# Nanobody substitutions against an FrmR-family regulator

The target was an FrmR-family DNA-binding transcriptional regulator from Actinomycetota, possibly just one domain of it: MSGTTKGDLFLRLRRIEGQIRGISKMVEEDRYCPEILDQVSAATRALERVALAILDDHVSHCVVEAVKLGGEEQEAKLREASTAIARLVRT

The starting binder was a nanobody: QVQLVESGGGLVQSGDSLRLSCTASGRGFDDYDFGWYRQAPGKRRELVADIDTKGKPLYADSVKGRFTISRDNTKDTVYLQMNSLKPEDTAVYYCNAWNYLTNKEYWGKGTQVTVSS

Structure prediction before any mutation:
Amino acid sequence: MSGTTKGDLFLRLRRIEGQIRGISKMVEEDRYCPEILDQVSAATRALERVALAILDDHVSHCVVEAVKLGGEEQEAKLREASTAIARLVRT
Amino acid sequence: QVQLVESGGGLVQSGDSLRLSCTASGRGFDDYDFGWYRQAPGKRRELVADIDTKGKPLYADSVKGRFTISRDNTKDTVYLQMNSLKPEDTAVYYCNAWNYLTNKEYWGKGTQVTVSS
Repeated sequence: MSGTTKGDLFLRLRRIEGQIRGISKMVEEDRYCPEILDQVSAATRALERVALAILDDHVSHCVVEAVKLGGEEQEAKLREASTAIARLVRT
Repeated sequence: QVQLVESGGGLVQSGDSLRLSCTASGRGFDDYDFGWYRQAPGKRRELVADIDTKGKPLYADSVKGRFTISRDNTKDTVYLQMNSLKPEDTAVYYCNAWNYLTNKEYWGKGTQVTVSS
């Protein structure tokens, strides 16, 4: 995982932590439920973007490595990418 | 909502230090995470440093050990101390504020930092 991608992921994850704290505070304060649900939805979408960013980084790595390889090793690396995609789809 | 004004940019030489300031006006300074981002011509805006509501920093690898982010809740101001500057640090630096309760984000207009060799 590249340093730039890793730094971006850390910031996204830190913001998600803040979103969870905000949701907890809104629940504690008995805020209007649709308002709370909006924030839950935002946190869910943020996590989905993190998952996609992780997947994108992994698949890109697999493709780059597969280009350097041949035969069975190339095929194995491409299957690794397909397996990662399948994992995300099933979640 | 919050308005952000950056200051402290300028032209400096390689190896010099510079301190950026970002003054926030509006309500709820304590409800925001703050960050510094930078954008060089032809490049994407990138994270430089972030500081959460508890004062815990996060740094990009390219600036670790050289830059320090801090916040002063009594002056509603965020600082970026930039030491050992390199030509690669040349960019427009933007202050960012993110409200963890509302998930709303605000940006300053940016301040230019130019590091000559």

The site was a largely helical surface on which the target's hydrophobic Phe10 and Leu11 lay near its basic Arg14, Arg15, Arg21 and Lys25, with Gly18, Gln19 and Gly22 among them. The nanobody approached with its CDR2 and CDR3 loops and part of its framework. Numbering is sequential along each chain, not by an antibody scheme.

All structures and binding outcomes here were computed, not measured. Each design was made from, and compared with, the best so far, called the parent.

## Design 1

Asparagine 103 to serine altered a CDR3 residue that lay against the target's Gln19 and hydrogen-bonded to it. Computed binding went up, and this became the parent.

Ser103 hydrogen-bonded to both Gln19 and the target's Gln39, which also gained a backbone hydrogen bond with the binder's Leu101. The shorter side chain may have let the loop settle closer, offsetting lost packing on the target's Leu11, Gly18 and Lys25.

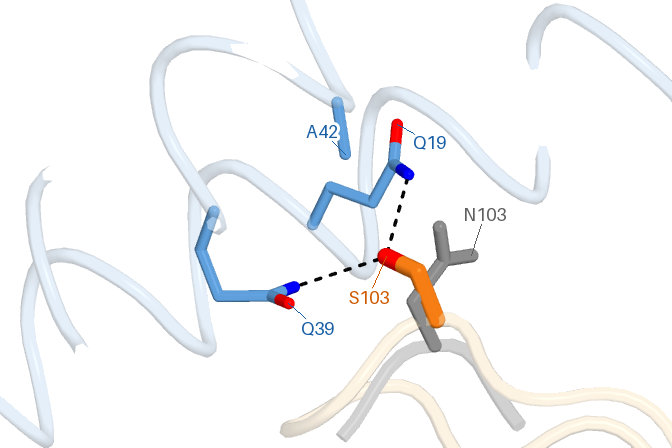
Asparagine 103 to serine beside the target's Gln19, Gln39 and Ala42, with the old side chain gray, the new one orange and target residues blue. Each close-up shows one of several predicted models, with close polar atoms joined by dashes; some don't hold up in repeat predictions, and the text doesn't count them.

## Design 2

Lysine 54 to glutamine changed a CDR2 residue with no lasting target contact. The prediction hardly moved, and the parent was kept. Gln54 only grazed the target's Arg21, probably too peripherally to matter.

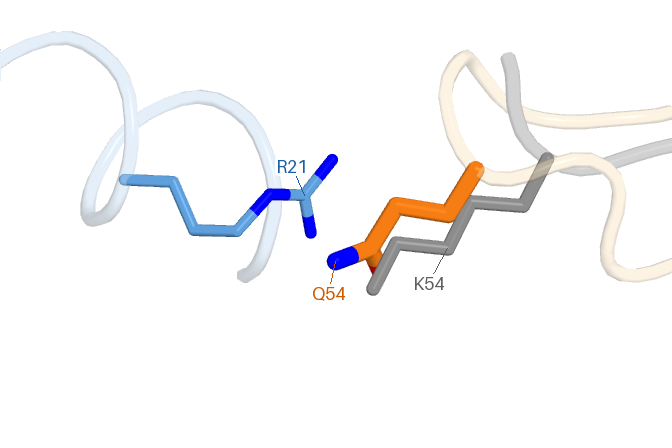
Lysine 54 to glutamine, with the target's Arg21.

## Design 3

Three substitutions came together: leucine 58 to valine in CDR2, and asparagine 96 to tryptophan and tyrosine 100 to asparagine in CDR3. On the target, Leu58 had touched Leu11, Asn96 had hydrogen-bonded to Arg15, and Tyr100 had covered Gly18, Arg21 and Gly22. The combination came out ahead in the prediction, and all three were carried forward.

Val58 rested on Phe10 and Arg14, Trp96 on Arg15, and Asn100 on Gly18. The binder's Asp33 and Asp50 gained salt bridges to Arg15 as its Glu105 lost one, and its Asp31 paired with the target's Lys25. Better charge pairing may explain the gain, but no single substitution could be credited.

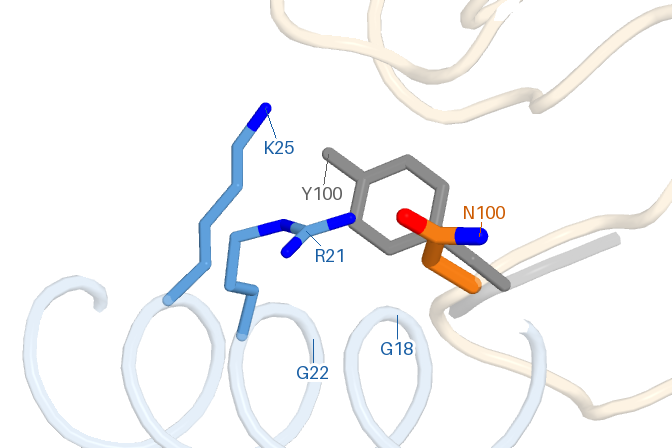
Tyrosine 100 to asparagine, with the target's Gly18, Arg21, Gly22 and Lys25.

## Design 4

Aspartate 50 to leucine replaced the CDR2 residue that formed salt bridges with the target's Arg14 and Arg15. Computed binding went down sharply, so the parent stayed. No reliable pose emerged, plausibly because a hydrocarbon cannot balance the arginines' charge.

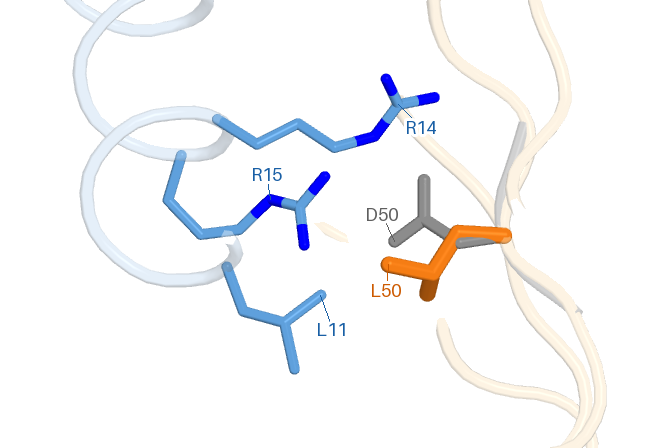
Aspartate 50 to leucine, overlaid on the parent's pose, with the target's Leu11, Arg14 and Arg15.

## Design 5

Aspartate 50 to glutamine put a neutral amide in place of the same link to Arg14 and Arg15. The calculation strongly disfavored it, and Asp50 was retained.

Gln50 merely brushed Arg14, and the target's Arg15 exchanged the binder's Asp33 for Glu105 as a partner. Polarity alone apparently could not replace the carboxylate.

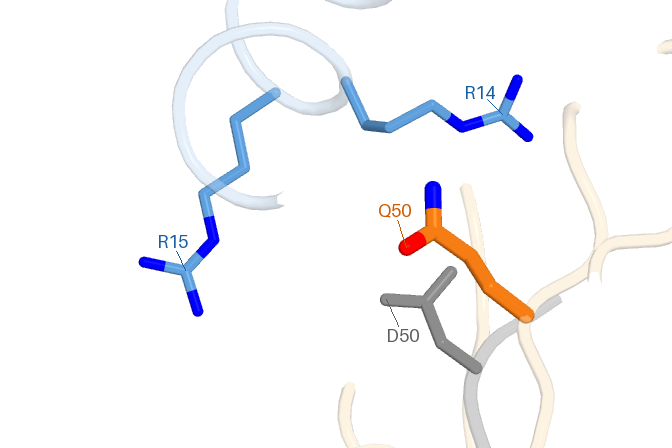
Aspartate 50 to glutamine, with the target's Arg14 and Arg15.

## Design 6

Asparagine 100 to phenylalanine enlarged the residue resting on the target's Gly18. It came out far behind in the prediction and was dropped.

The binder could not be placed with confidence. Tyrosine had fitted here earlier, so size alone was an incomplete explanation; the interface formed in design 3 may have suited a ring less well.

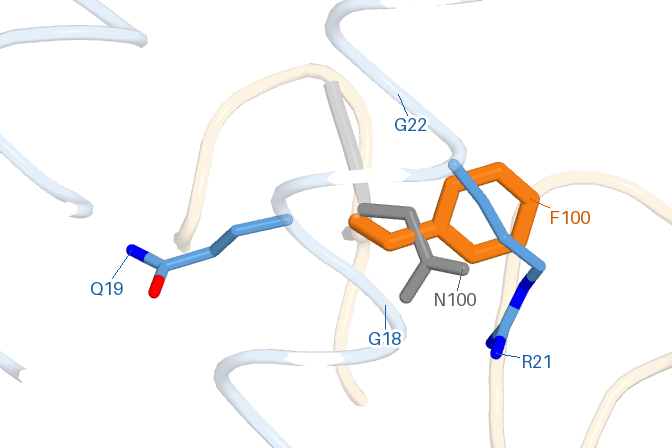
Asparagine 100 to phenylalanine, with the target's Gly18, Gln19, Arg21 and Gly22.

## Design 7

This design combined aspartate 52 to glutamine in CDR2 with leucine 101 to tyrosine and serine 103 to asparagine. On the target, Asp52 had paired with Arg14, Leu101 had touched Gly22 and Met26, and Ser103 had hydrogen-bonded to Gln19 and Gln39. Computed binding fell steeply, and none was kept.

No dependable pose remained. Lost charge and added bulk were both possible causes.

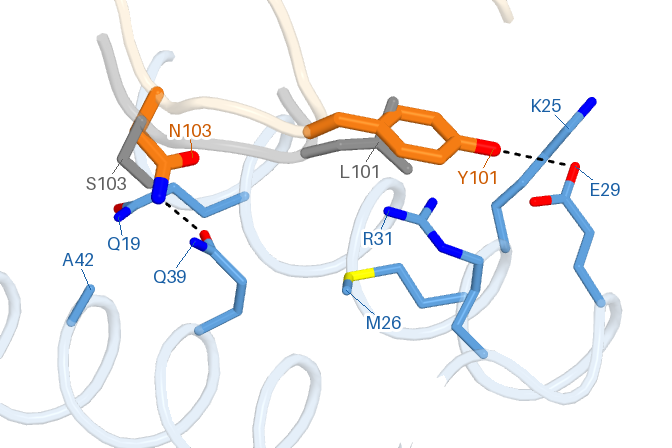
Leucine 101 to tyrosine and serine 103 to asparagine, with target residues including Gln19, Met26 and Gln39.

## Design 8

Aspartate 50 to glycine removed the side chain bridging the target's Arg14 and Arg15. The design was heavily disfavored by the calculation and set aside.

Its placement was uncertain. Glycine cannot crowd its neighbors, so the missing charge seemed the common cause for all three replacements.

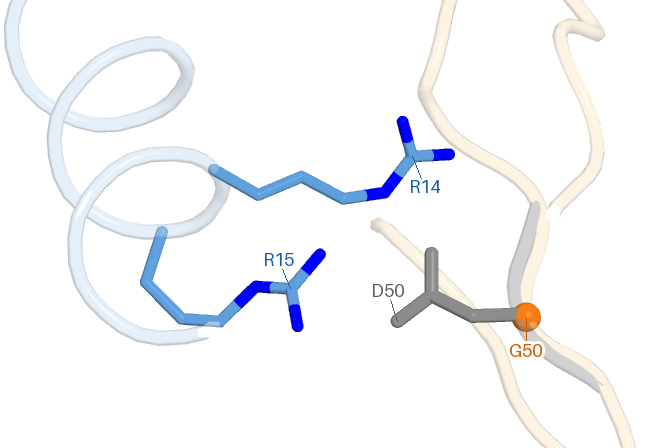
Aspartate 50 to glycine, overlaid on the parent's pose, with the target's Arg14 and Arg15.

## Design 9

Tryptophan 98 to phenylalanine reduced a CDR3 ring lying against the target's Arg15 and Gln19. The calculation favored it, making it the new parent.

Phe98 touched the same residues, so the contacts did not explain the gain. The smaller ring may simply have fitted more easily.

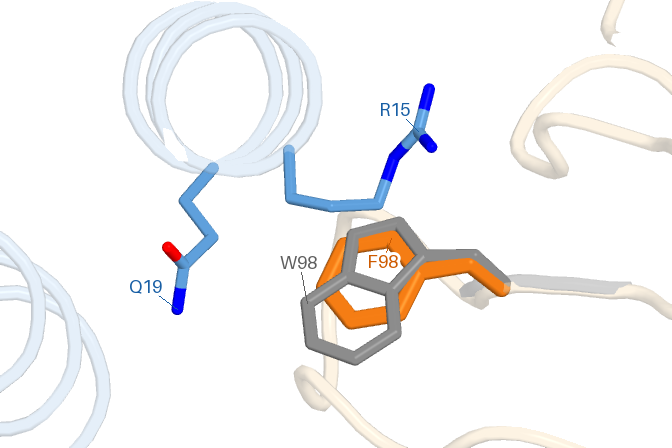
Tryptophan 98 to phenylalanine, with the target's Arg15 and Gln19.

## Design 10

Aspartate 31 to tyrosine in CDR1 accompanied leucine 101 to methionine and serine 103 to arginine. On the target, Asp31 had paired with Lys25, Leu101 had touched Gly22 and Lys25, and Ser103 had bonded to Gln19 and Gln39. Computed binding went down greatly, leaving the parent in place.

No convincing pose was found. The design lost an acid and gained a base, probably a poor trade against a basic surface.

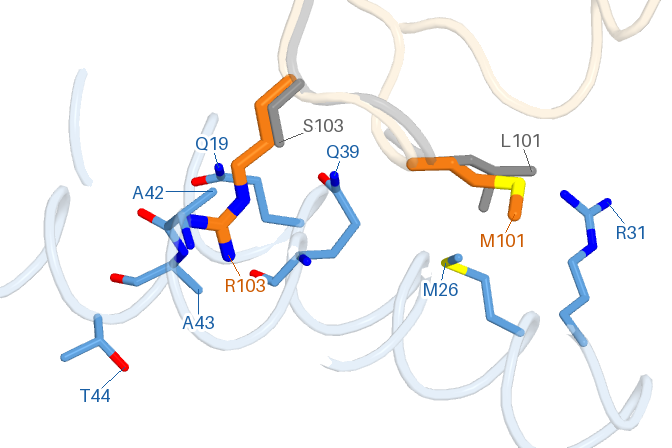
Serine 103 to arginine and leucine 101 to methionine, overlaid on the parent's pose, with target residues including Gln19, Met26 and Gln39.

## Design 11

Serine 103 to arginine was made alone, replacing the hydroxyl that bonded to the target's Gln19 and Gln39. It fell far behind in the prediction, and serine stayed.

Again the pose was unresolved, so this substitution could have sufficed to explain design 10. A long, charged side chain probably fitted poorly where serine sat.

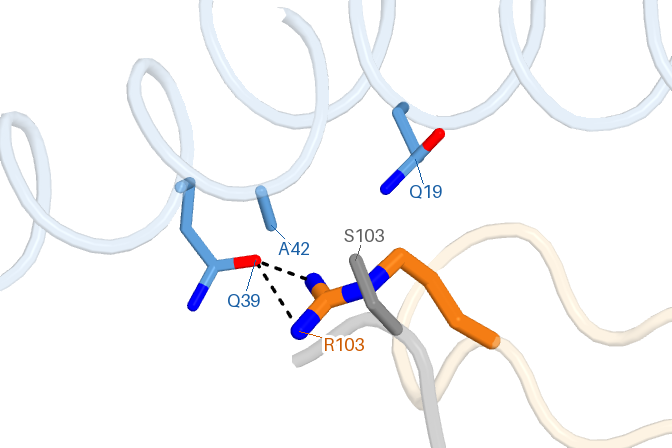
Serine 103 to arginine, with the target's Gln19, Gln39 and Ala42.

## Design 12

Phenylalanine 98 to methionine exchanged the ring on the target's Arg15 and Gln19 for a flexible chain. The calculation strongly disfavored this, and Phe98 remained.

Met98 touched Arg15 and Gly18. The binder's Asp33 and Asp50 lost their salt bridges to Arg15, which hydrogen-bonded to framework Tyr37, while Asp33 turned to the target's Arg21. A flat ring, whether tryptophan or phenylalanine, may help position Arg15.

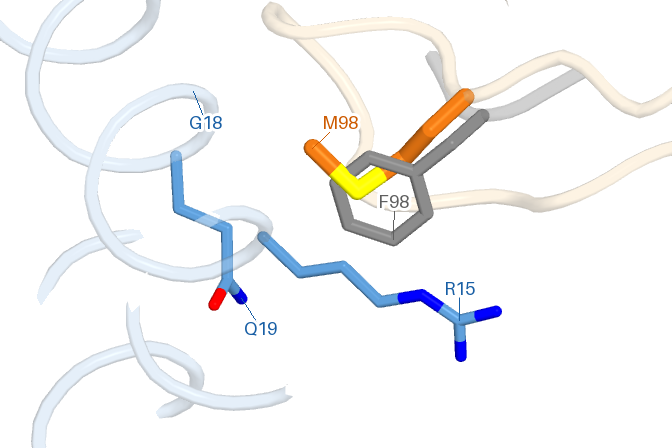
Phenylalanine 98 to methionine, with the target's Arg15, Gly18 and Gln19.

## Design 13

Leucine 101 to tryptophan enlarged the side chain against the target's Gly22 and Lys25. Computed binding dropped sharply, and leucine was kept. No trustworthy pose emerged; the rigid indole may have been too large to sit against the helix.

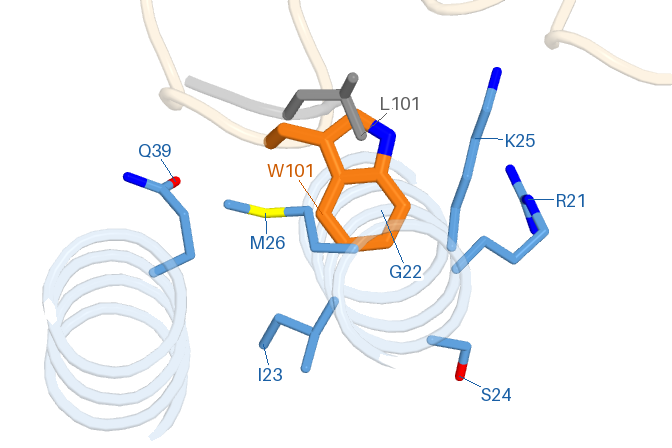
Leucine 101 to tryptophan, overlaid on the parent's pose, with target residues including Gly22, Lys25 and Met26.

## Design 14

Asparagine 100 to phenylalanine was repeated, now alongside Phe98, at the contact with the target's Gly18. It came out far behind in the prediction and was discarded. The pose was again uncertain, suggesting that a smaller ring at 98 had not helped accommodate one at 100.

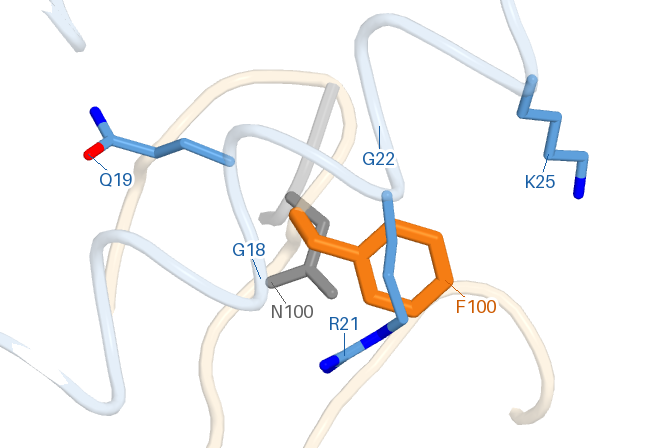
Asparagine 100 to phenylalanine, with target residues including Gly18, Gly22 and Lys25.

## Design 15

Aspartate 52 to serine changed a residue that lay against the target's Arg14 and formed a salt bridge with it. Computed binding went down by a wide margin, so the parent stood.

Ser52 only skimmed Arg14 and the target's Arg21. As in design 12, the binder's Asp33 and Asp50 lost their bridges to Arg15, and Asp33 paired with Arg21. The salt bridges appeared to depend on one another.

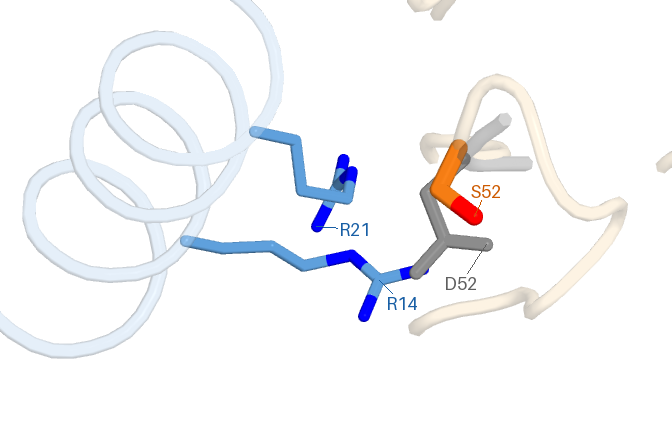
Aspartate 52 to serine, with the target's Arg14 and Arg21.

## Design 16

CDR3 received tryptophan 96 to glutamine, phenylalanine 98 to serine and leucine 101 to glutamate. Both rings had lain on the target's Arg15, Phe98 also on Gln19, and Leu101 on Gly22 and Lys25. The set was strongly disfavored by the calculation and not retained.

No credible pose was left. An extra acid apparently could not make up for so much lost packing.

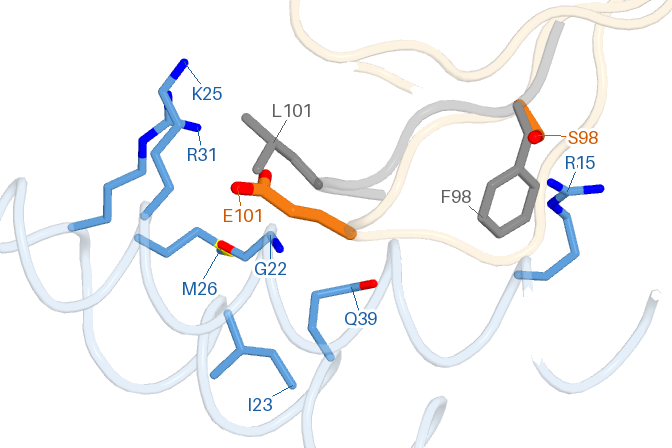
Leucine 101 to glutamate and phenylalanine 98 to serine, overlaid on the parent's pose, with target residues including Arg15, Gly22 and Lys25.

## Design 17

Isoleucine 51 to asparagine altered a CDR2 residue that scarcely reached the target's Arg14. Computed binding held about level, and the parent was unchanged.

Asn51 was similarly marginal. The binder's Asp52 gained a salt bridge to the target's Arg21 but approached its like-charged Glu17, effects that may have canceled.

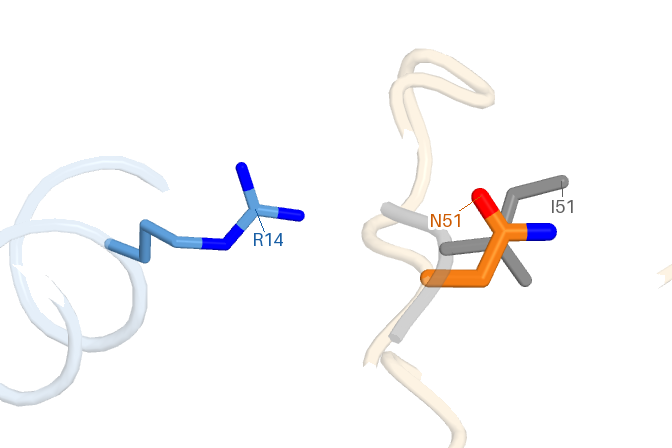
Isoleucine 51 to asparagine, with the target's Arg14.

## Design 18

Aspartate 31 to arginine, threonine 53 to tyrosine in CDR2, and asparagine 100 to glycine were combined. On the target, Asp31 had paired with Lys25, Thr53 had grazed Arg21, and Asn100 had touched Gly18. The design came out far behind in the prediction and was dropped.

Its pose could not be established. Charge reversal opposite Lys25 was a plausible cause, but was not tested alone.

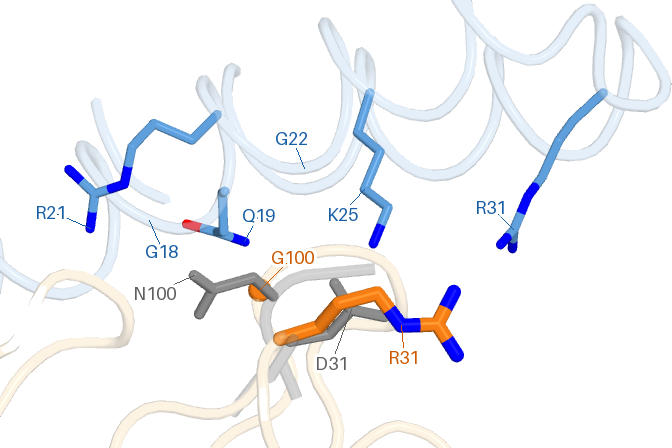
Asparagine 100 to glycine and aspartate 31 to arginine, overlaid on the parent's pose, with target residues including Gly18, Arg21 and Lys25.

## Design 19

Aspartate 50 to asparagine came with threonine 53 to isoleucine and leucine 101 to isoleucine. On the target, Asp50 had bridged Arg14 and Arg15, Thr53 had brushed Arg21, and Leu101 had touched Gly22 and Lys25. Computed binding fell steeply, and the parent was kept.

No reliable pose resulted. Earlier substitutions at 50 made the lost charge a likely cause, though the others may have contributed.

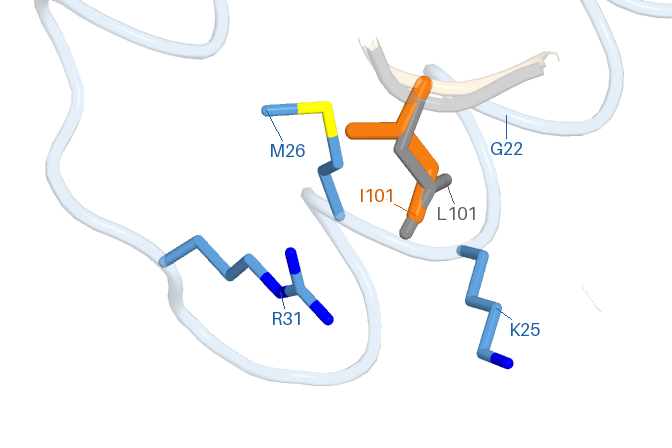
Leucine 101 to isoleucine, overlaid on the parent's pose, with target residues including Gly22, Lys25 and Met26.

## The best design

Design 9 was the best overall: QVQLVESGGGLVQSGDSLRLSCTASGRGFDDYDFGWYRQAPGKRRELVADIDTKGKPVYADSVKGRFTISRDNTKDTVYLQMNSLKPEDTAVYYCWAFNNLTSKEYWGKGTQVTVSS

It carried leucine 58 to valine, asparagine 96 to tryptophan, tryptophan 98 to phenylalanine, tyrosine 100 to asparagine and asparagine 103 to serine. Its predicted binding was far better than the starting nanobody's, with moderate confidence in the modeled interface.

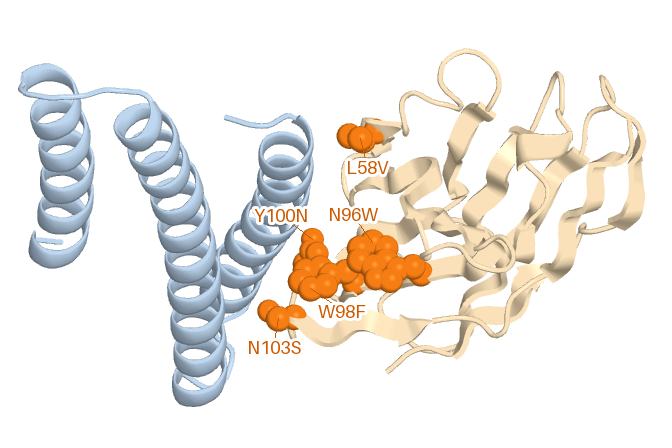
The final complex, with the target pale blue, the binder pale orange and side chains that differ from the start as orange spheres.

## What the target wanted from a binder

The predictions favored acidic side chains facing the target's basic residues. The evidence was strongest for the binder's Asp50, against Arg14 and Arg15, and Asp52, against Arg14. Its Asp33 and Asp31 also paired with Arg15 and Lys25, though neither was tested alone.

Around these charges, the preferred design packed aromatic rings at 96 and 98 on the target's Arg15, with phenylalanine favored at 98. Compact side chains completed the interface: Asn100 on Gly18, Leu101 on Gly22 and Lys25, and Ser103 bonded to Gln19 and Gln39. The binder's Leu47 and Val58 covered the target's Leu11 and Phe10, while the substitutions at 51 and 54 mattered little.

The predictions argued against neutralizing 50 or 52, losing the ring at 98, and introducing phenylalanine at 100, tryptophan at 101 or arginine at 103.